Nanobody variants against a ZP domain-containing protein from Parastrongyloides trichosuri

The target was a ZP domain-containing protein from the nematode Parastrongyloides trichosuri, and the sequence used may represent just one of its domains.

Target sequence: MFCIFLLLLSSWIEITYARGANSHMIKRVQCHPKFTVAFKAYFTCNGDPFSPDRLDIYQKPAFSVFGKGICRPNVPYTKGSFVNLKYTGEAPSSNYILYLKTTGTCNGKKEVKYNEFDDDDVGCNGRAKKTHDFGIIAFK

The binder was a nanobody (VHH) of 115 residues, starting as: QLQLVESGGGLVQAGGSMRLSCAASRNIINLYLGWHRQAPGKQRELVAMIFLSRTDYADSVKGRFTISRDNTKNTVYLQMNSLKVEDTAVYYCAAMDDFEDSAYWGQGTQVTVSS

Backbone model:
Amino acid sequence: MFCIFLLLLSSWIEITYARGANSHMIKRVQCHPKFTVAFKAYFTCNGDPFSPDRLDIYQKPAFSVFGKGICRPNVPYTKGSFVNLKYTGEAPSSNYILYLKTTGTCNGKKEVKYNEFDDDDVGCNGRAKKTHDFGIIAFK
Amino acid sequence: QLQLVESGGGLVQAGGSMRLSCAASRNIINLYLGWHRQAPGKQRELVAMIFLSRTDYADSVKGRFTISRDNTKNTVYLQMNSLKVEDTAVYYCAAMDDFEDSAYWGQGTQVTVSS
Repeated sequence: MFCIFLLLLSSWIEITYARGANSHMIKRVQCHPKFTVAFKAYFTCNGDPFSPDRLDIYQKPAFSVFGKGICRPNVPYTKGSFVNLKYTGEAPSSNYILYLKTTGTCNGKKEVKYNEFDDDDVGCNGRAKKTHDFGIIAFK
Repeated sequence: QLQLVESGGGLVQAGGSMRLSCAASRNIINLYLGWHRQAPGKQRELVAMIFLSRTDYADSVKGRFTISRDNTKNTVYLQMNSLKVEDTAVYYCAAMDDFEDSAYWGQGTQVTVSS
């Protein structure tokens, strides 16, 4: 479901950690109570530039299939086929993975795309450590 | 609705290999997918998960188990190598569709590792 404005208590977020050897481990974001990311992306519909319907930052508990993700909907997005922006949001107390959630309607078909931030992109002090370039996010 | 059907379980000697499959009744691209297991008298535990390009594993199986998927066949796999007697359990395929706020389990498949 799209991000409905919900002031949910963070208590519904389950804590799950990856432990031990990290040969294929995804790094965990540990920023609290806030995180900052910066990113850029270019959006296409069947190869043509287009503007998606909305951007959200999506937070998923680490190492959990059923851990409920949190959608942070207040991404300051001016419509267009290209974005280059910084976002600061609230974070849960547990470790989490961050995604750019792009909702777009291409040829009348609504699709959702998730693109993962690197955990090392994320800053805890109001500044992202680097700008993540998602490149082209293509809808069909 | 999503149906998940596991297959590939059975009896295997310690040190052996086995591949589990989980066939889904629809597209799995945007689903959180994973394998859980439950040994007799134990709580069900997450073993491996995959979402988009990210995979993760319980410490007890890292380096021995590999989760993968084939989106064209709507199928999730668990390749289990170097099996140990303590890997004996019922293995369950699991899926979460956060967009629809829906969770799904398969029926489970028994894996028995003999020494």

Residues are numbered sequentially along each chain, not by an antibody scheme. The site on the target combined a largely hydrophobic loop stretch (F63, S64, V65 and F66) with strands bearing Y58, I97, Y99, V112 and Y114, and it included both basic and acidic residues. Every structure and change in binding described here was predicted by computation, and none was measured. Each design was made from the best one so far, called the baseline, and compared with it.

N30D changed a CDR1 asparagine that hydrogen-bonded to the backbone of target V112. The calculation disfavored it, and the binder could not be placed reliably. Aspartate has nearly the shape of asparagine but lacks its amide hydrogens, so the position may need a hydrogen-bond donor.

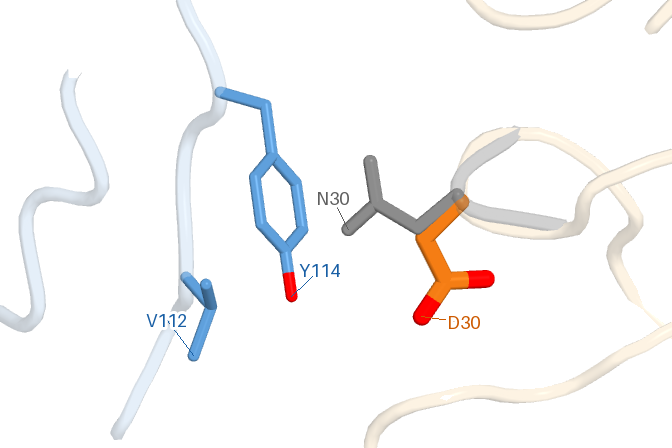
N30D near target V112 and Y114, with the old side chain in gray, the new one in orange and target residues in blue. These views use one predicted model apiece and draw its polar contacts as dashes; some don't hold up in repeat predictions, and the text doesn't count them.

F99E replaced a CDR3 phenylalanine that rested against target V112. This design was favored and became the baseline. The glutamate formed a salt bridge with target K101 and a hydrogen bond with target Y114, while binder D98 gained a hydrogen bond to the backbone of target G69. An acid probably suited this spot because it could engage a lysine and a tyrosine hydroxyl in ways the phenyl ring had not.

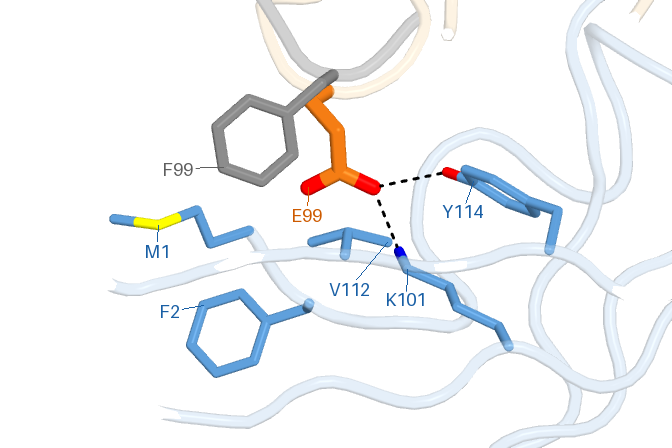
F99E with target K101, V112 and Y114.

R54I/A58V altered two CDR2 residues. R54 lay against target I97 and paired with target E116, though it was also near the like charge of target R28, and A58 touched target F63. The pair was strongly disfavored, with no dependable binding pose. Loss of the salt bridge or crowding by the valine could have contributed, but the two effects could not be separated.

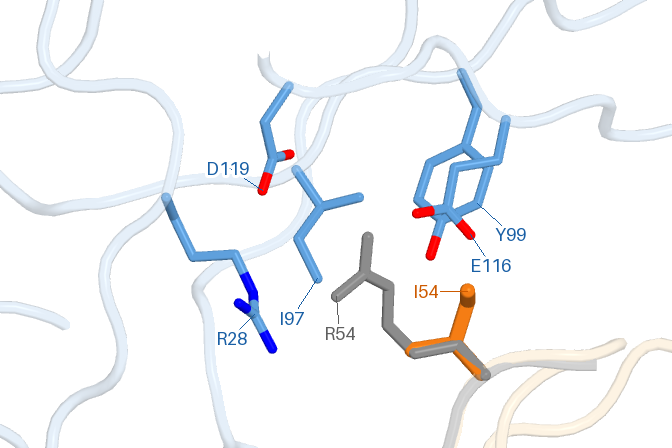
R54I among target R28, I97, Y99, E116 and D119.

D56I/A103P combined a CDR2 change with one in CDR3. D56 contacted target I26 and F63 and formed a salt bridge with target R28, while A103 sat against target F66. The calculation strongly disfavored the design and left its position on the target uncertain. Isoleucine removed a charge and proline restricts the backbone, so either change might have been responsible.

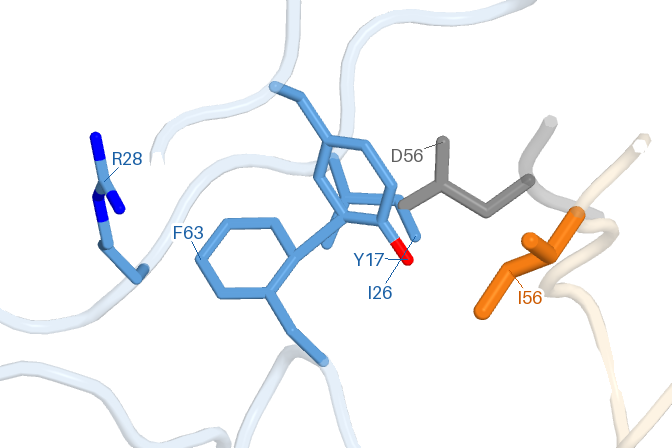
D56I beside target I26, R28 and F63.

D101L/Y104L put two leucines into CDR3, where D101 had formed a salt bridge with target K68 and Y104 had only grazed target F66. This was heavily disfavored, and no trustworthy complex emerged. Losing the charge pair was a plausible cause, although neither change was tested alone.

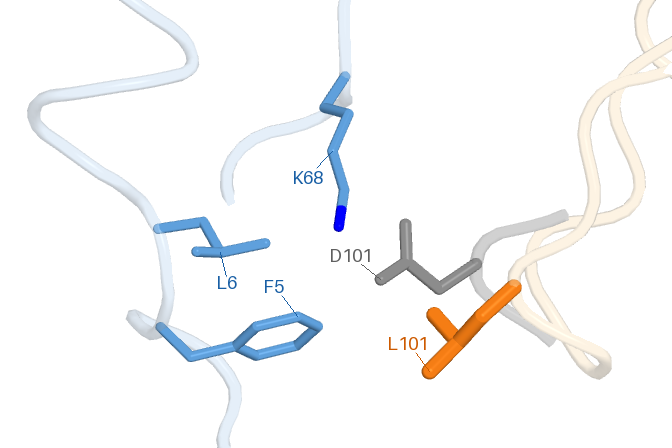
D101L near target F5, L6 and K68.

M49K changed the CDR2 methionine that lay against target F63 and S64. It was disfavored by a wide margin, and the model found no convincing placement. Lysine is long and flexible like methionine, but its charge may have been hard to accommodate beside the hydrophobic loop with the surrounding binder residues as they were.

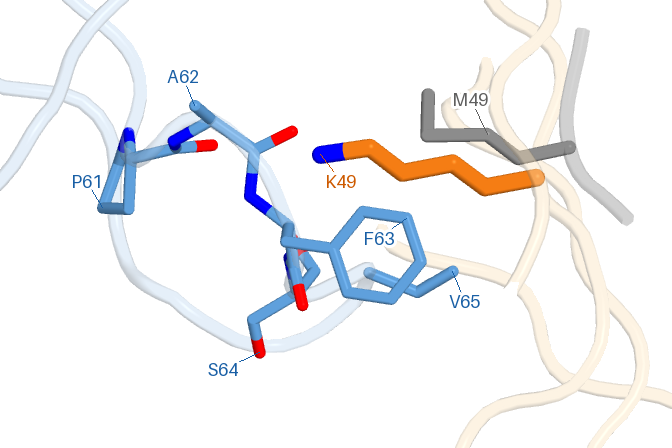
M49K beside the target loop from P61 to V65.

D56K reversed the charge of the CDR2 aspartate that touched target I26 and F63 and paired with target R28. The calculation strongly disfavored it and gave no reliable pose. Repulsion from that arginine may have played a part, as may the loss of a short, polar side chain suited to the local structure.

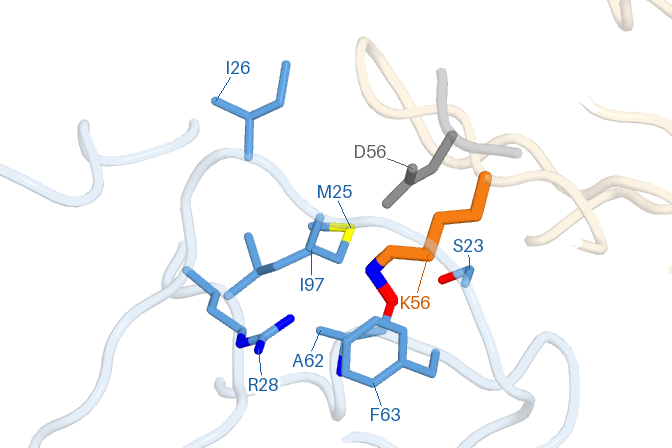
D56K with target I26, R28, F63 and I97.

Y32N/M49K joined the lysine at position 49 to a CDR1 change. Y32 had rested on target K60 and V65, and M49 on target F63 and S64. The design was neither favored nor disfavored, so the baseline stayed. N32 touched and hydrogen-bonded to target K60, and K49 kept the methionine's contacts. Since M49K alone had fared so poorly, Y32N appeared to compensate, perhaps by leaving the lysine more room or better access to water.

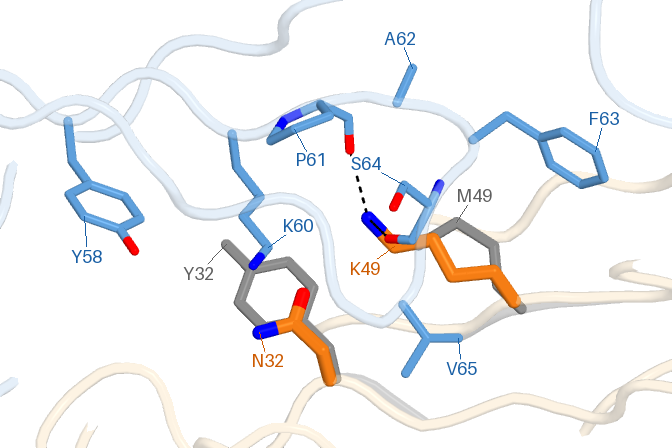
Y32N/M49K with target K60, F63, S64 and V65.

L52V shortened a CDR2 leucine that leaned on target Y114. The calculation favored it, and it joined F99E in the baseline. The valine made only glancing contact with that tyrosine, and binder D56 lost its salt bridge with target R28, so the contacts did not explain the gain.

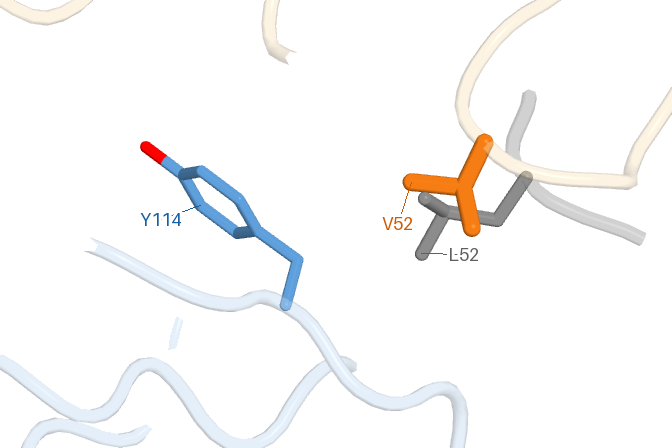
L52V next to target Y114.

L33T changed a CDR1 leucine that only brushed target V65. The design was disfavored. Threonine made the same marginal contact, which suggested a cause within the nanobody, where the larger, nonpolar leucine may have helped support the binding loops.

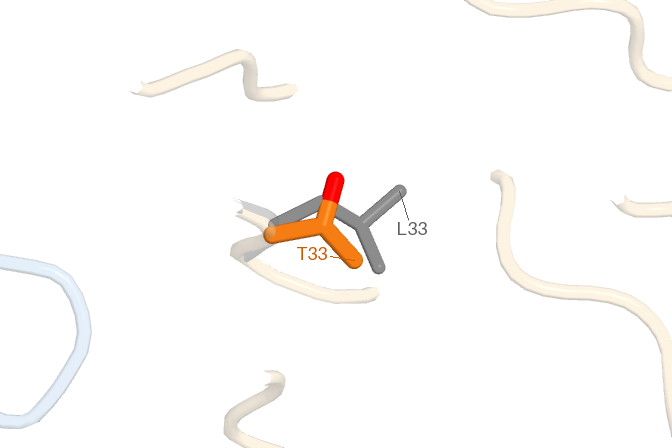
L33T, with no target residue close enough to be drawn.

M49K was tried on the baseline that now carried V52, with M49 still against target F63 and S64. It was strongly disfavored. The binder shifted, placing K49 against target V65. Binder Y32 lost contact with that valine, and framework L46 came away from target F63 and S64. A new hydrogen bond from binder S53 to target E116 and a salt bridge from binder R54 to target D119 apparently could not make up for the disturbed packing around the loop.

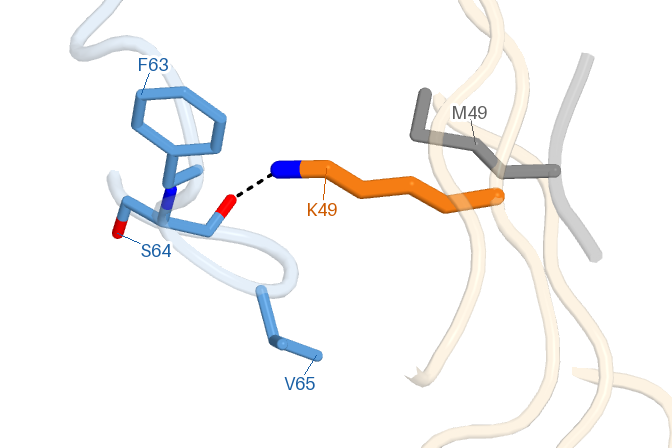
M49K with target F63, S64 and V65.

D56M replaced the CDR2 aspartate, which in this baseline touched target F63 without pairing with target R28. The calculation heavily disfavored the change and could not settle on a pose. All the designs that replaced D56 had thus fared badly, with or without a salt bridge to lose. This suggested that the aspartate mattered for another reason, possibly the local shape or solvation of CDR2.

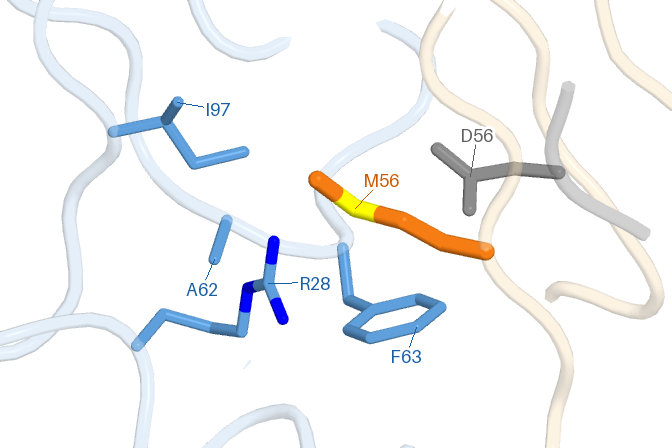
D56M near target R28, A62, F63 and I97.

M49F put an aromatic ring in place of the methionine contacting target F63 and S64. It was disfavored. The ring kept both contacts and reached target V65, and salt bridges appeared from binder R54 to target D119 and from binder D56 to target R28. These additions did not account for the result, though a rigid ring may have fitted less comfortably than a flexible chain.

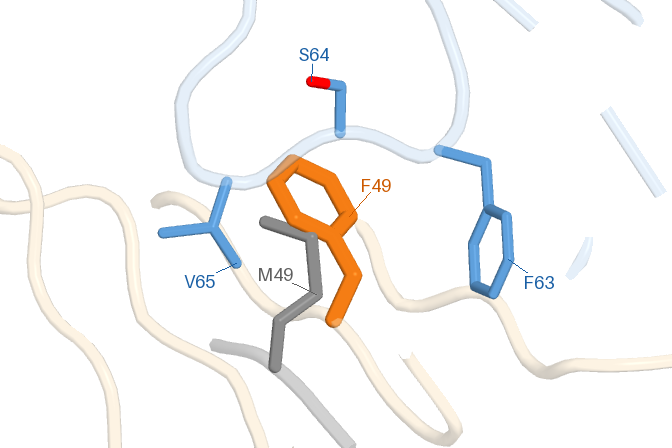
M49F beside target F63, S64 and V65.

R54Y exchanged the CDR2 arginine that lay on target I97 and formed a salt bridge with target E116. The calculation had no clear preference, and R54 was kept. Tyrosine preserved the contact with target I97 and hydrogen-bonded to the backbone of target F63. Binder S53 gained a hydrogen bond to target E116, while binder M49 lost touch with target S64. The new hydrogen bonds may have roughly offset the losses, so a positive charge did not seem essential here.

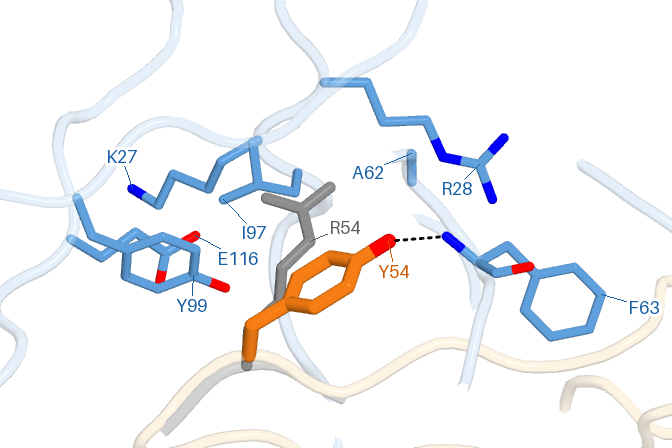
R54Y among target F63, I97, Y99 and E116.

A95P changed a CDR3 alanine that made only faint contact with target V65 and F66. It was strongly disfavored, leaving no credible placement. Proline removes a backbone hydrogen-bond donor and may have distorted the base of CDR3, where binder A94 and M96 both met target F66.

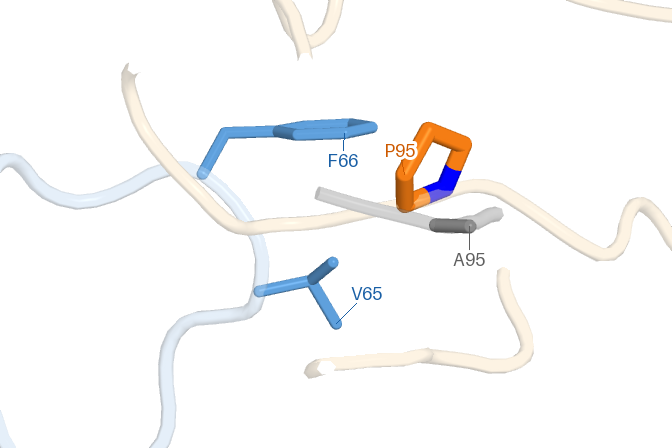
A95P near target V65 and F66.

Y32V/Y104F replaced two tyrosines. Y32 in CDR1 lay against target K60 and V65, and Y104 in CDR3 skimmed target F66. The calculation favored the design, and both changes entered the baseline. V32 and F104 had the same contacts as their predecessors, but binder V52 now settled against target Y99, Y114 and E116. The pair may have let CDR2 sit closer to the target strands, although neither change could be credited alone.

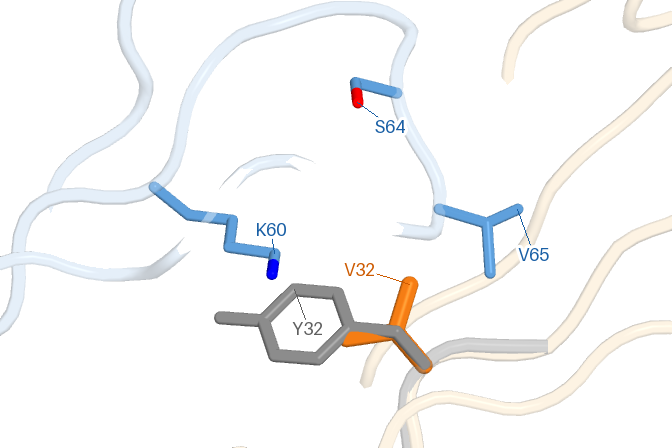
Y32V with target K60, S64 and V65.

F51P changed the CDR2 phenylalanine that nestled among target Y58, Y99 and Y114. It was disfavored by a large margin, and the binding pose became uncertain. Proline could not supply the same broad aromatic surface and may also have strained the backbone.

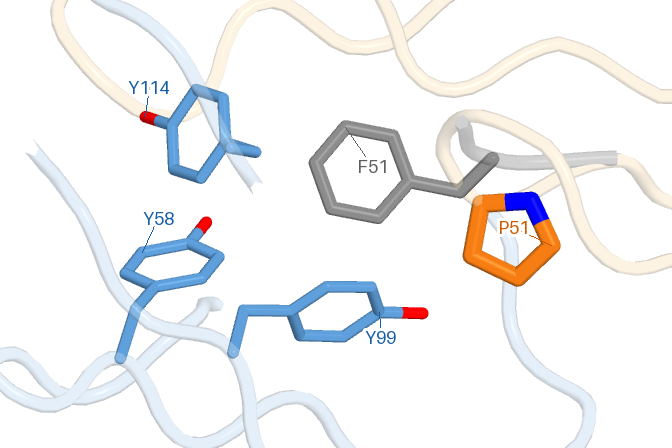
F51P with target Y58, Y99 and Y114.

M49F was tested on the baseline containing V32 and F104, where the methionine again touched target F63 and S64. The calculation disfavored it. As before, phenylalanine added contact with target V65, and the repeated result suggested that fit at this position mattered more than extra contact.

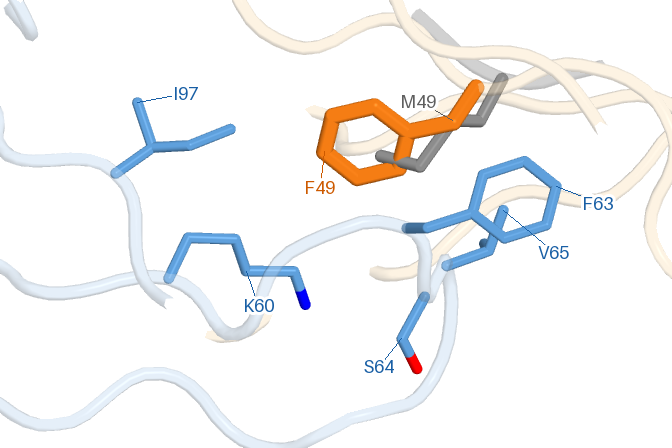
M49F with target K60, F63, S64, V65 and I97.

The best design overall was Y32V/L52V/F99E/Y104F. The calculation strongly favored it over the starting nanobody, and its interface was predicted with confidence.

Final sequence: QLQLVESGGGLVQAGGSMRLSCAASRNIINLVLGWHRQAPGKQRELVAMIFVSRTDYADSVKGRFTISRDNTKNTVYLQMNSLKVEDTAVYYCAAMDDEEDSAFWGQGTQVTVSS

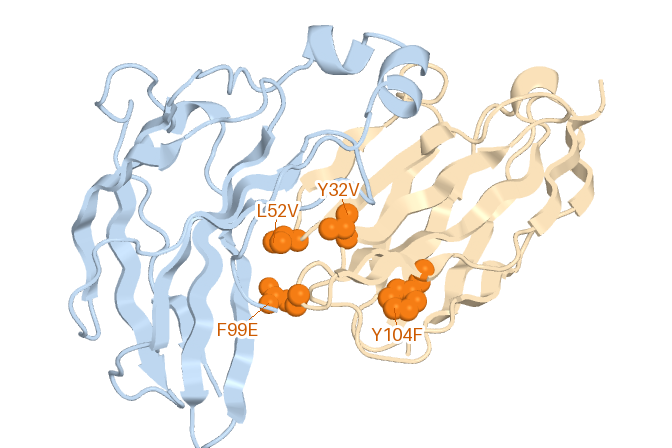
The whole final complex, with the target in pale blue, the binder in pale orange and the side chains that differ from the start as orange spheres.

Taken together, the predictions favored a binder that surrounded the target's hydrophobic loop with mostly uncharged side chains. Binder L46, M49 and A58 met target F63, binder V32, H36 and M96 met target V65, and binder A94, M96, A103 and W105 met target F66. Many of these were never varied, so their roles rested on the modelled structure. Flexible methionine was preferred at position 49. Against the target's strand tyrosines, the preferred arrangement was an aromatic residue at binder position 51 beside a compact valine at 52.

Around that core, the predictions favored acids facing the target's lysines, with binder D98, E99 and D101 paired with target K60, K101 and K68, respectively. They also favored keeping asparagine at binder position 30, by the backbone of target V112, and aspartate at 56. Binder S53 and R54 made polar contacts with the target stretch from E116 to D119, though tyrosine had served about as well at 54. The changes to avoid in the binder were an acid at 30, threonine at 33, proline at 51 or 95, a hydrophobic or basic residue at 56, and phenylalanine or lysine at 49, where lysine was tolerated only alongside Y32N.